User: The target is a sigma factor from Bacillaceae, or possibly one domain of it.

Target sequence: MDLDEAYRLYVNDLYRYLYSLSKSHFTAEDLVQESYYKAFLYMEDYEIKNIKTWLFKVAYHAFIDWQRRISGWCFMKRR

Starting nanobody, numbered sequentially like the target: EVQLVESGGGVVQPGGSLRLSCVASRITYRIGLMAWYRQTPGNQRDWLATILRRGRAFYADSVKGRFTVSRDNAKNTVYLQMNSLRPEDTALYYCRDLLRGYWGQGTLVTVSS

Backbone model:
Amino acid sequence: MDLDEAYRLYVNDLYRYLYSLSKSHFTAEDLVQESYYKAFLYMEDYEIKNIKTWLFKVAYHAFIDWQRRISGWCFMKRR
Amino acid sequence: EVQLVESGGGVVQPGGSLRLSCVASRITYRIGLMAWYRQTPGNQRDWLATILRRGRAFYADSVKGRFTVSRDNAKNTVYLQMNSLRPEDTALYYCRDLLRGYWGQGTLVTVSS
Repeated sequence: MDLDEAYRLYVNDLYRYLYSLSKSHFTAEDLVQESYYKAFLYMEDYEIKNIKTWLFKVAYHAFIDWQRRISGWCFMKRR
Repeated sequence: EVQLVESGGGVVQPGGSLRLSCVASRITYRIGLMAWYRQTPGNQRDWLATILRRGRAFYADSVKGRFTVSRDNAKNTVYLQMNSLRPEDTALYYCRDLLRGYWGQGTLVTVSS
């Protein structure tokens, strides 16, 4: 399965998942784009056997990293 | 049907600059995750830069510091500013919607004295 096919099949589900986590249209859209960009980079050198599972795992980690940036940024600014 | 249209290519001397544009033909289509590629004869298309919808950008090492990708979402347009051009930058330059897989038709850049 190539990236274009994976986009057509899974982008809406991935968006809904990330929106359910972030509660933000803009955050969910950015994290979807980041996840597919990471898949694009990875697939230049490697094969992904289950691209749906891979994308959702990467998307979750991207969301966690986003949360840390917001929490750490606010925490650092108070000092 | 969406068409991506590149423009701004031309002939320029080494050390010169060019600004490429890529606009989507359909008003209801909003550009998303966009990239620039280039291709020389007999070779596959080489990735140059990617820009996220909110402006975060990534670059290939070969163009980092010389090329800058930007976007104007109100104009549904992505730009590639190319500075300090070299003969090896001579190529067809393409924009691409990475999420949907659309390609433009290309704009030719020739760097020659």

Expert: Every structure here is predicted, and every verdict on binding comes from evaluating those models rather than from measurement.

User: The first mutant is L33W, in the nanobody's CDR1. The starting design has no reliable pose, so L33 has no assignable contacts. How does it fare?

Expert: It scores below the starting design, which remains the incumbent. The mutant has no reliable pose either, so contacts cannot explain the drop.

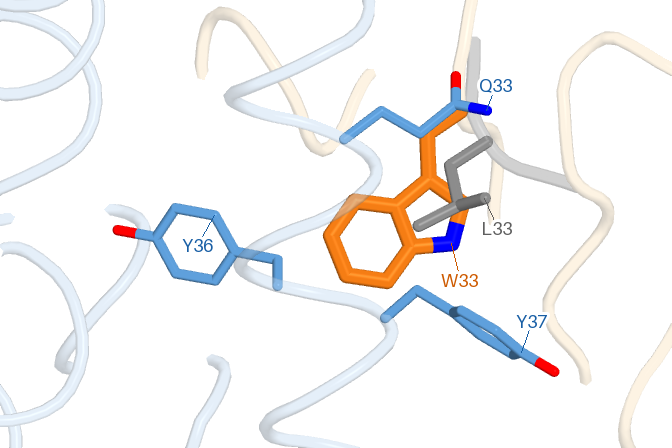
L33W near target Q33, Y36 and Y37, with the old side chain gray, the new one orange and target residues blue. Here and below, any dashes link polar atoms that lie close in one sampled model; the text goes by what most predictions agree on, which may be fewer bonds.

User: What about R53P/L98V, in CDR2 and CDR3? Neither old residue has a defined partner.

Expert: This is a poorer predicted binder, still without a settled placement. Proline restricts the backbone and valine shortens the side chain, but their effects cannot be separated.

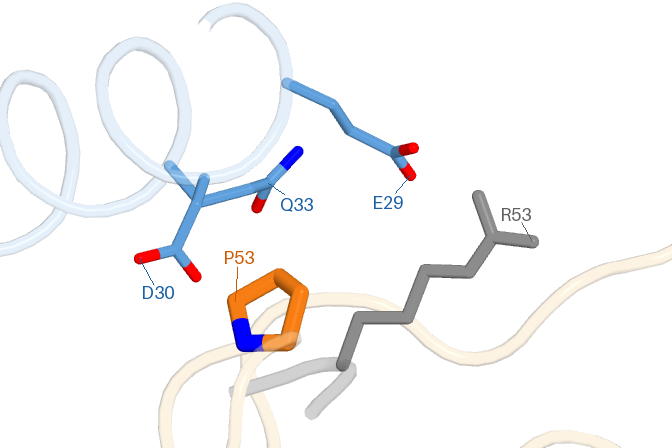
R53P near target E29, D30 and Q33.

User: And L99I, at another CDR3 position with no established contacts?

Expert: The modelled interface improves greatly, making this the incumbent. A confident pose appears, with I99 resting against target L3, Y7 and Y36 and forming a backbone-to-backbone hydrogen bond with target D4. Isoleucine branches closer to the backbone than leucine, which may suit both the loop's shape and this hydrophobic patch.

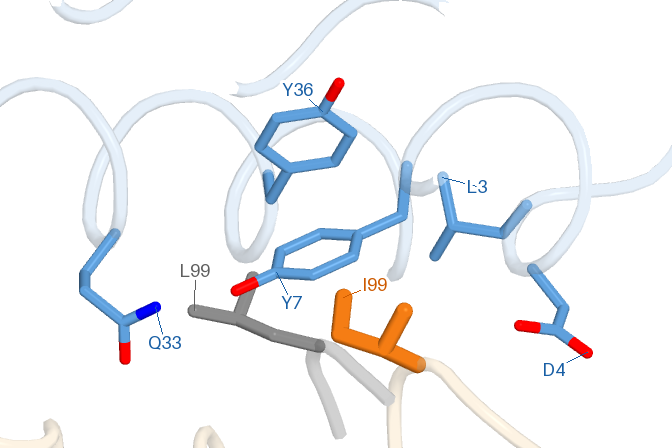
L99I with target L3, D4, Y7, Q33 and Y36.

User: Next is G32S/T50N. G32 in CDR1 just grazes target Q33, while T50 in CDR2 packs against target Y37 and hydrogen-bonds to it.

Expert: The pair is computed to be strongly unfavorable, and the pose becomes uncertain. Asparagine may fit the tyrosine less well than threonine does, though the serine could also be responsible.

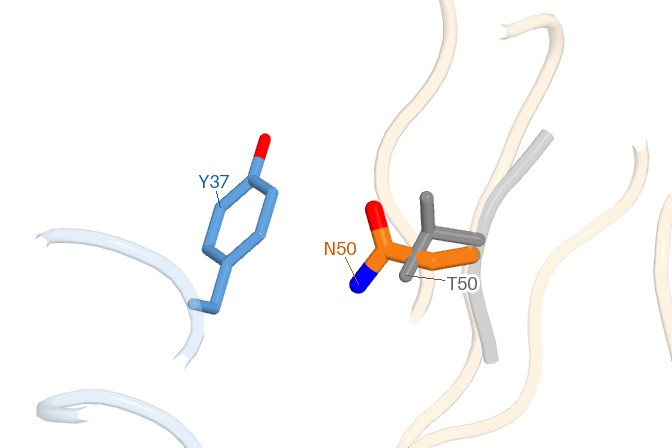
T50N beside target Y37.

User: What does F58Y/I99W do? F58 in CDR2 lies against target Y37, and I99 against target L3, Y7 and Y36.

Expert: It scores far below the incumbent and has no dependable pose. Tryptophan may be too bulky for the isoleucine's site, but the added hydroxyl at 58 is not tested separately.

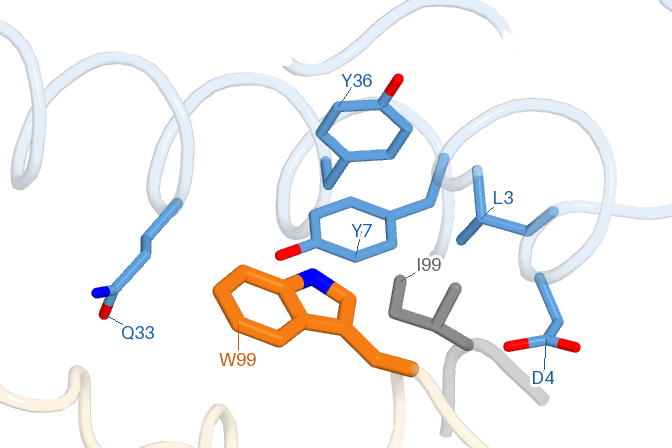
I99W with target L3, D4, Y7, Q33 and Y36.

User: In the incumbent, the nanobody's L33 touches target Y37. How about L33N?

Expert: The modelled interaction gets much weaker, and the nanobody is no longer placed with confidence. A polar amide probably covers the aromatic ring poorly. Since tryptophan also scores lower here, size seems to matter along with hydrophobicity.

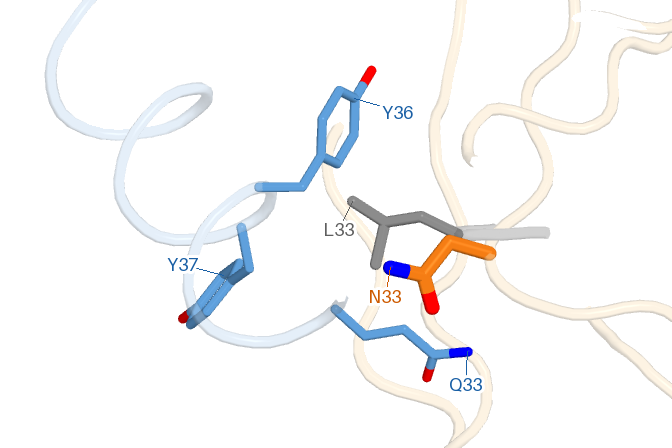
L33N near target Q33, Y36 and Y37.

User: Now I31L/R54S. I31 in CDR1 has no steady contact. R54 in CDR2 lies along target F26, E29 and D30, with a salt bridge to D30.

Expert: This is a better predicted binder, and both replacements join L99I in the incumbent. L31 also stays clear of the target, while S54 touches target F26 and D30 and hydrogen-bonds to D30. The nanobody's R56 now packs against D30 and forms a salt bridge with it, and its L52 reaches target E34. The small serine may make room for R56, although I31L could contribute indirectly.

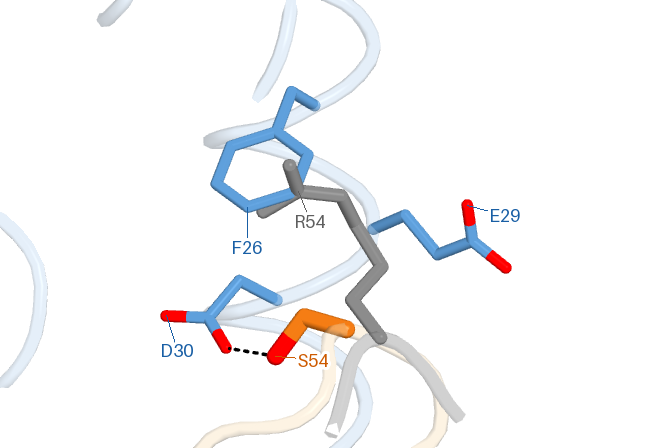
R54S with target F26, E29 and D30.

User: What happens with the reversion I99L? I99 still contacts target L3, Y7 and Y36.

Expert: The modelled interface deteriorates. L99 keeps target Y7 and Y36 but misses L3. The nanobody's Y37 and W47 gain contacts, but its T50 loses the hydrogen bond to target Y37, L98 leaves that ring, and R100 stops packing on target D4. The two side chains are isomers, so shape is the likely cause.

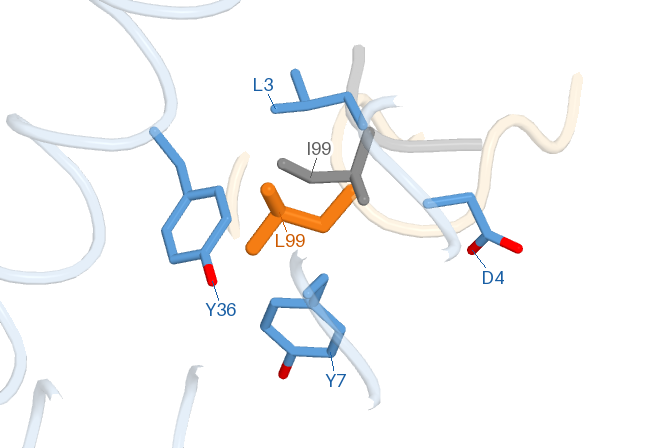
I99L with target L3, D4, Y7 and Y36.

User: Consider T50I/L98Q. T50 packs and hydrogen-bonds with target Y37, and L98 sits against target Y37 and F40.

Expert: It scores below the incumbent. I50 still touches target Y37 but cannot make the hydrogen bond, and Q98 shifts to target Y36. The nanobody's W47 gains target Y37 and F40, while its L33 trades Y37 for Q33, R96 loses F40 and I99 loses L3. Either replacement might be disturbing the fit around the aromatic rings.

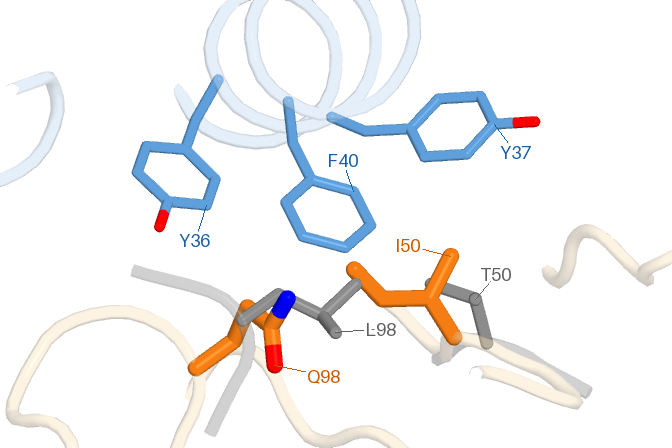
L98Q and T50I with target Y36, Y37 and F40.

User: How does L98F fare, changing only the leucine that meets target Y37 and F40?

Expert: It is a much poorer predicted binder, with no trustworthy pose. Phenylalanine is hydrophobic too, but its rigid ring may fit badly where leucine sits.

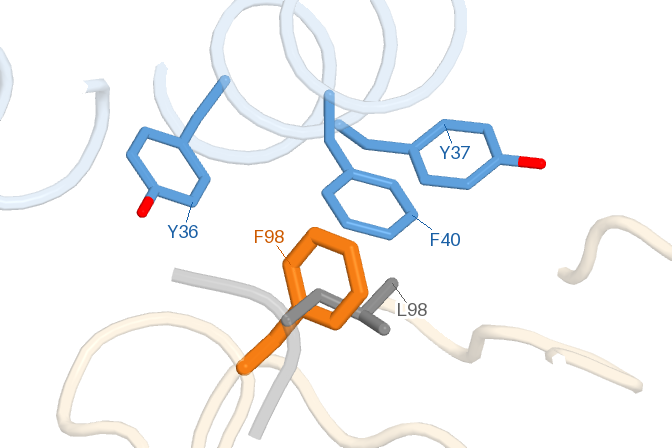
L98F near target Y36, Y37 and F40.

User: Next comes R56N/R100Y. R56 in CDR2 forms salt bridges with target D30 and E34, close to the like-charged R69. R100 in CDR3 packs and forms a salt bridge with target D4, near target R8.

Expert: The modelled interface deteriorates sharply, and no clear pose remains. Losing both sets of salt bridges probably outweighs any relief from the nearby target arginines, though each replacement's share is unknown.

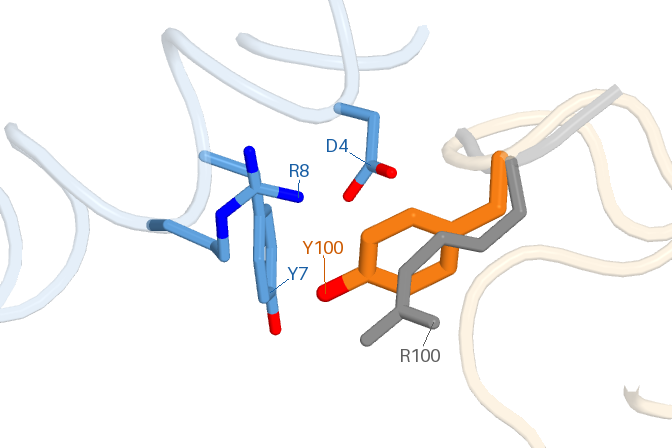
R100Y, laid onto the earlier design's pose, with target D4, Y7 and R8.

User: And L98S, again at the leucine against target Y37 and F40?

Expert: This is computed to be highly unfavorable, and the placement becomes unreliable. Serine is probably too small and polar to cover the rings. Together with L98F, this suggests a preference for a medium-sized aliphatic side chain.

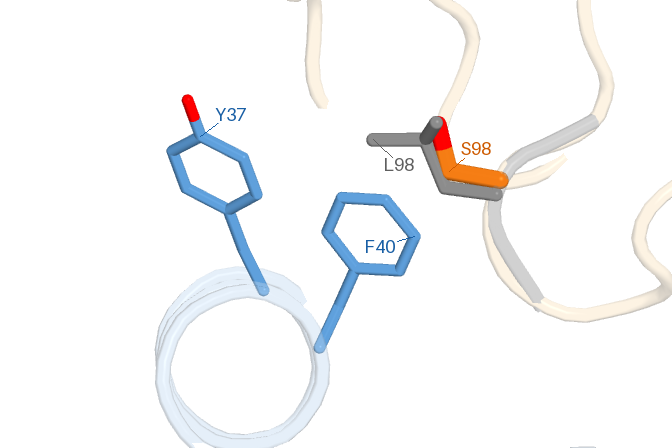
L98S, laid onto the earlier design's pose, with target Y37 and F40.

User: What about L98F/R100Y, replacing that same leucine and the arginine paired with target D4?

Expert: It scores far below the incumbent. F98 touches target Y37 and F40, but Y100 has no steady partner. The nanobody's W47 gains target Y37, while T50 loses its hydrogen bond and R56 and R96 lose packing. The missing D4 salt bridge may hurt, but L98F is already costly alone. The contacts do not explain why this pair has a pose when L98F alone does not.

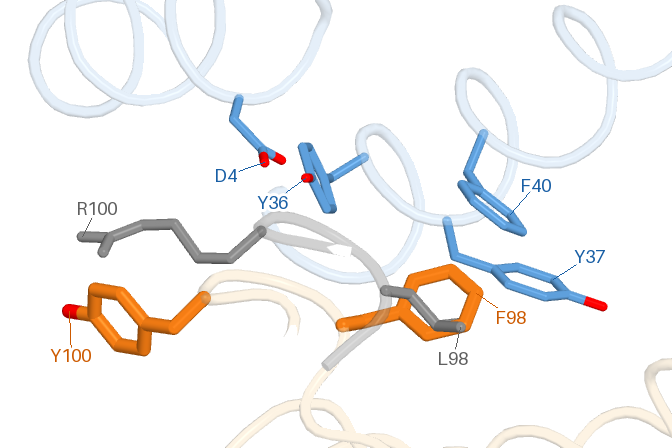
L98F and R100Y with target D4, Y36, Y37 and F40.

User: L33I/F58N changes two residues that both rest on target Y37. What follows?

Expert: The modelled interaction gets far weaker, leaving the pose unresolved. Removing one ring and reshaping the leucine may uncover the target tyrosine, but neither replacement can be singled out.

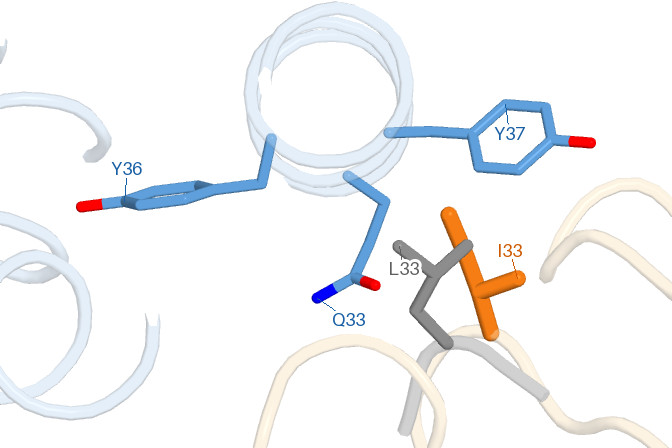
L33I near target Q33, Y36 and Y37.

User: How about I99Q, at the contact with target L3, Y7 and Y36?

Expert: The mutant is a poorer predicted binder. Q99 keeps target Y7 and Y36 and adds a hydrogen bond to Y7, but loses L3. The nanobody's L33 and W47 gain contacts, while T50 loses its hydrogen bond and R56 and L98 lose packing. Like leucine, glutamine misses target L3, which suggests that isoleucine's fit is worth more than an extra polar bond.

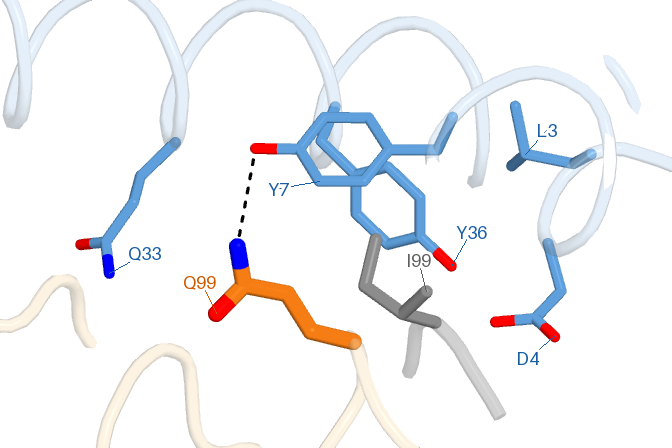
I99Q with target L3, D4, Y7, Q33 and Y36.

User: Now R56E/R96K. R56 pairs with target D30 and E34, and R96 in CDR3 lies against target F40.

Expert: The combination is computed to be very unfavorable and yields no convincing pose. Glutamate would face two acidic residues, so repulsion is plausible, although the lysine may also matter.

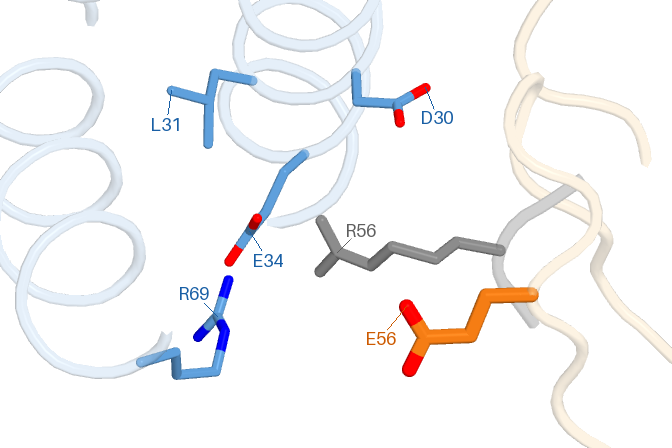
R56E near target D30, L31, E34 and R69.

User: What does G32Y do, where the glycine only brushes target Q33?

Expert: The modelled interface holds about level, and the incumbent stays. Y32 packs against target Y7 and Q33, so there seems to be room for a ring, but the added contact brings no clear benefit.

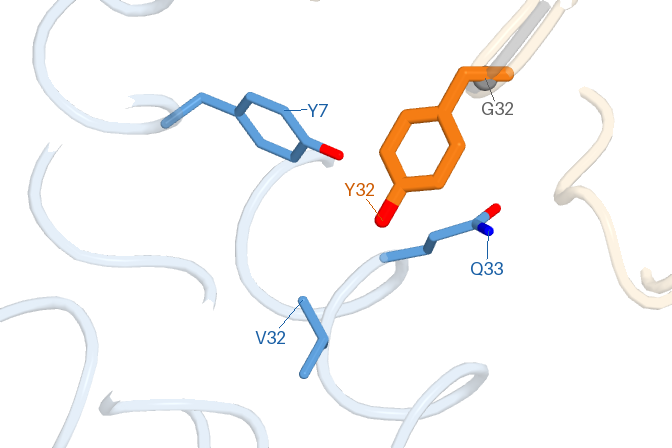
G32Y with target Y7, V32 and Q33.

User: And R30D/R96L? The nanobody's R30, in CDR1, has no steady contact, and R96 rests on target F40.

Expert: The modelled interaction gets stronger, and both replacements are carried forward. The nanobody's D30 stays off the target, and L96 keeps target F40. The nanobody's framework Y37 gains packing on F40 and a hydrogen bond to target E44, and its L33 reaches target Y36. In exchange, T50 loses its hydrogen bond, S54 its packing on target D30, and L98 its contact with target Y37. Leucine may suit the phenyl ring better than a charged side chain does, but R30D could share the credit.

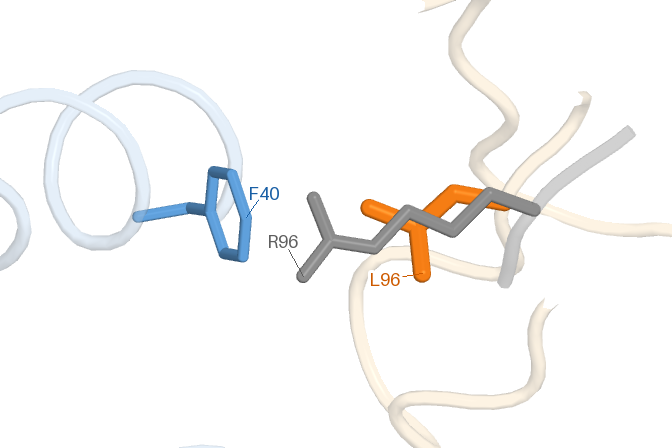
R96L beside target F40.

User: What about R53K/F58L? R53 makes a backbone hydrogen bond to target Q33, and F58 now packs against target E34 and Y37.

Expert: It scores far below the incumbent. K53 keeps the backbone bond, while L58 retains target Y37 but loses E34, and the nanobody's L52 slips from target E34 to D30. Reduced cover of E34 may contribute, but these modest shifts do not fully explain so large a drop.

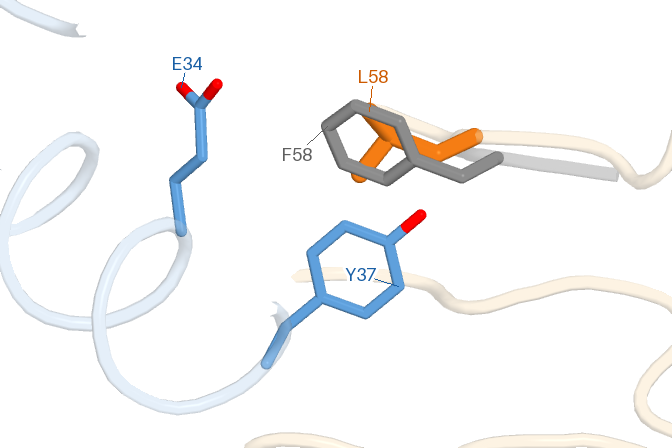
F58L with target E34 and Y37.

User: Which design is best overall?

Expert: The one carrying R30D/I31L/R54S/R96L/L99I, which scores far above the start and has a confidently predicted interface.

Its sequence: EVQLVESGGGVVQPGGSLRLSCVASRITYDLGLMAWYRQTPGNQRDWLATILRSGRAFYADSVKGRFTVSRDNAKNTVYLQMNSLRPEDTALYYCLDLIRGYWGQGTLVTVSS

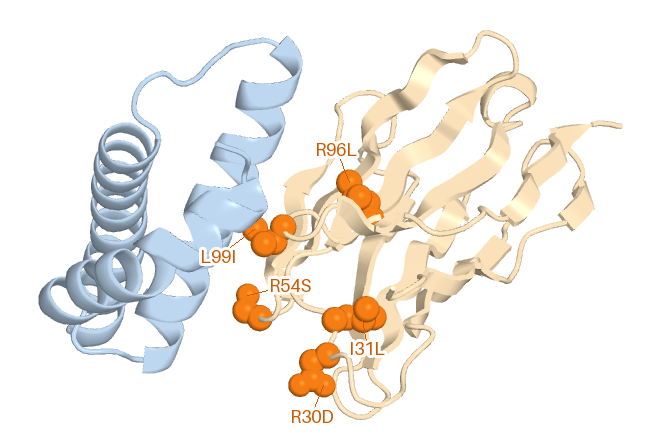
The whole final complex, with the target pale blue, the nanobody pale orange and side chains that differ from the start as orange spheres.

User: What does this target want from a binder?

Expert: The predictions favor closely fitted hydrophobic side chains on its helical aromatic surface. Isoleucine at nanobody position 99 covers target L3, Y7 and Y36, and single replacements support both it and the leucines at 33 and 98. The nanobody's L33, W47, T50 and F58 surround target Y37, while its L96, L98 and Y37 meet target F40.

The target's acidic residues appear to want positive or hydrogen-bonding partners: R56 for D30 and E34, R100 for D4, a small S54 for D30, and the framework tyrosine for E44. The nanobody's L52 and the backbone of R53 hold target Q33. Evidence for the side chains at 54, 56, 58, 96 and 100 comes only from paired replacements, so it is less certain.

The predictions disfavor polar residues or large rings at 33, 98 and 99, and even leucine at 99. Mutants that give up R56, R100 or F58 all score much lower. Extra contacts alone, such as those of a tyrosine at 32, need not make a better predicted binder.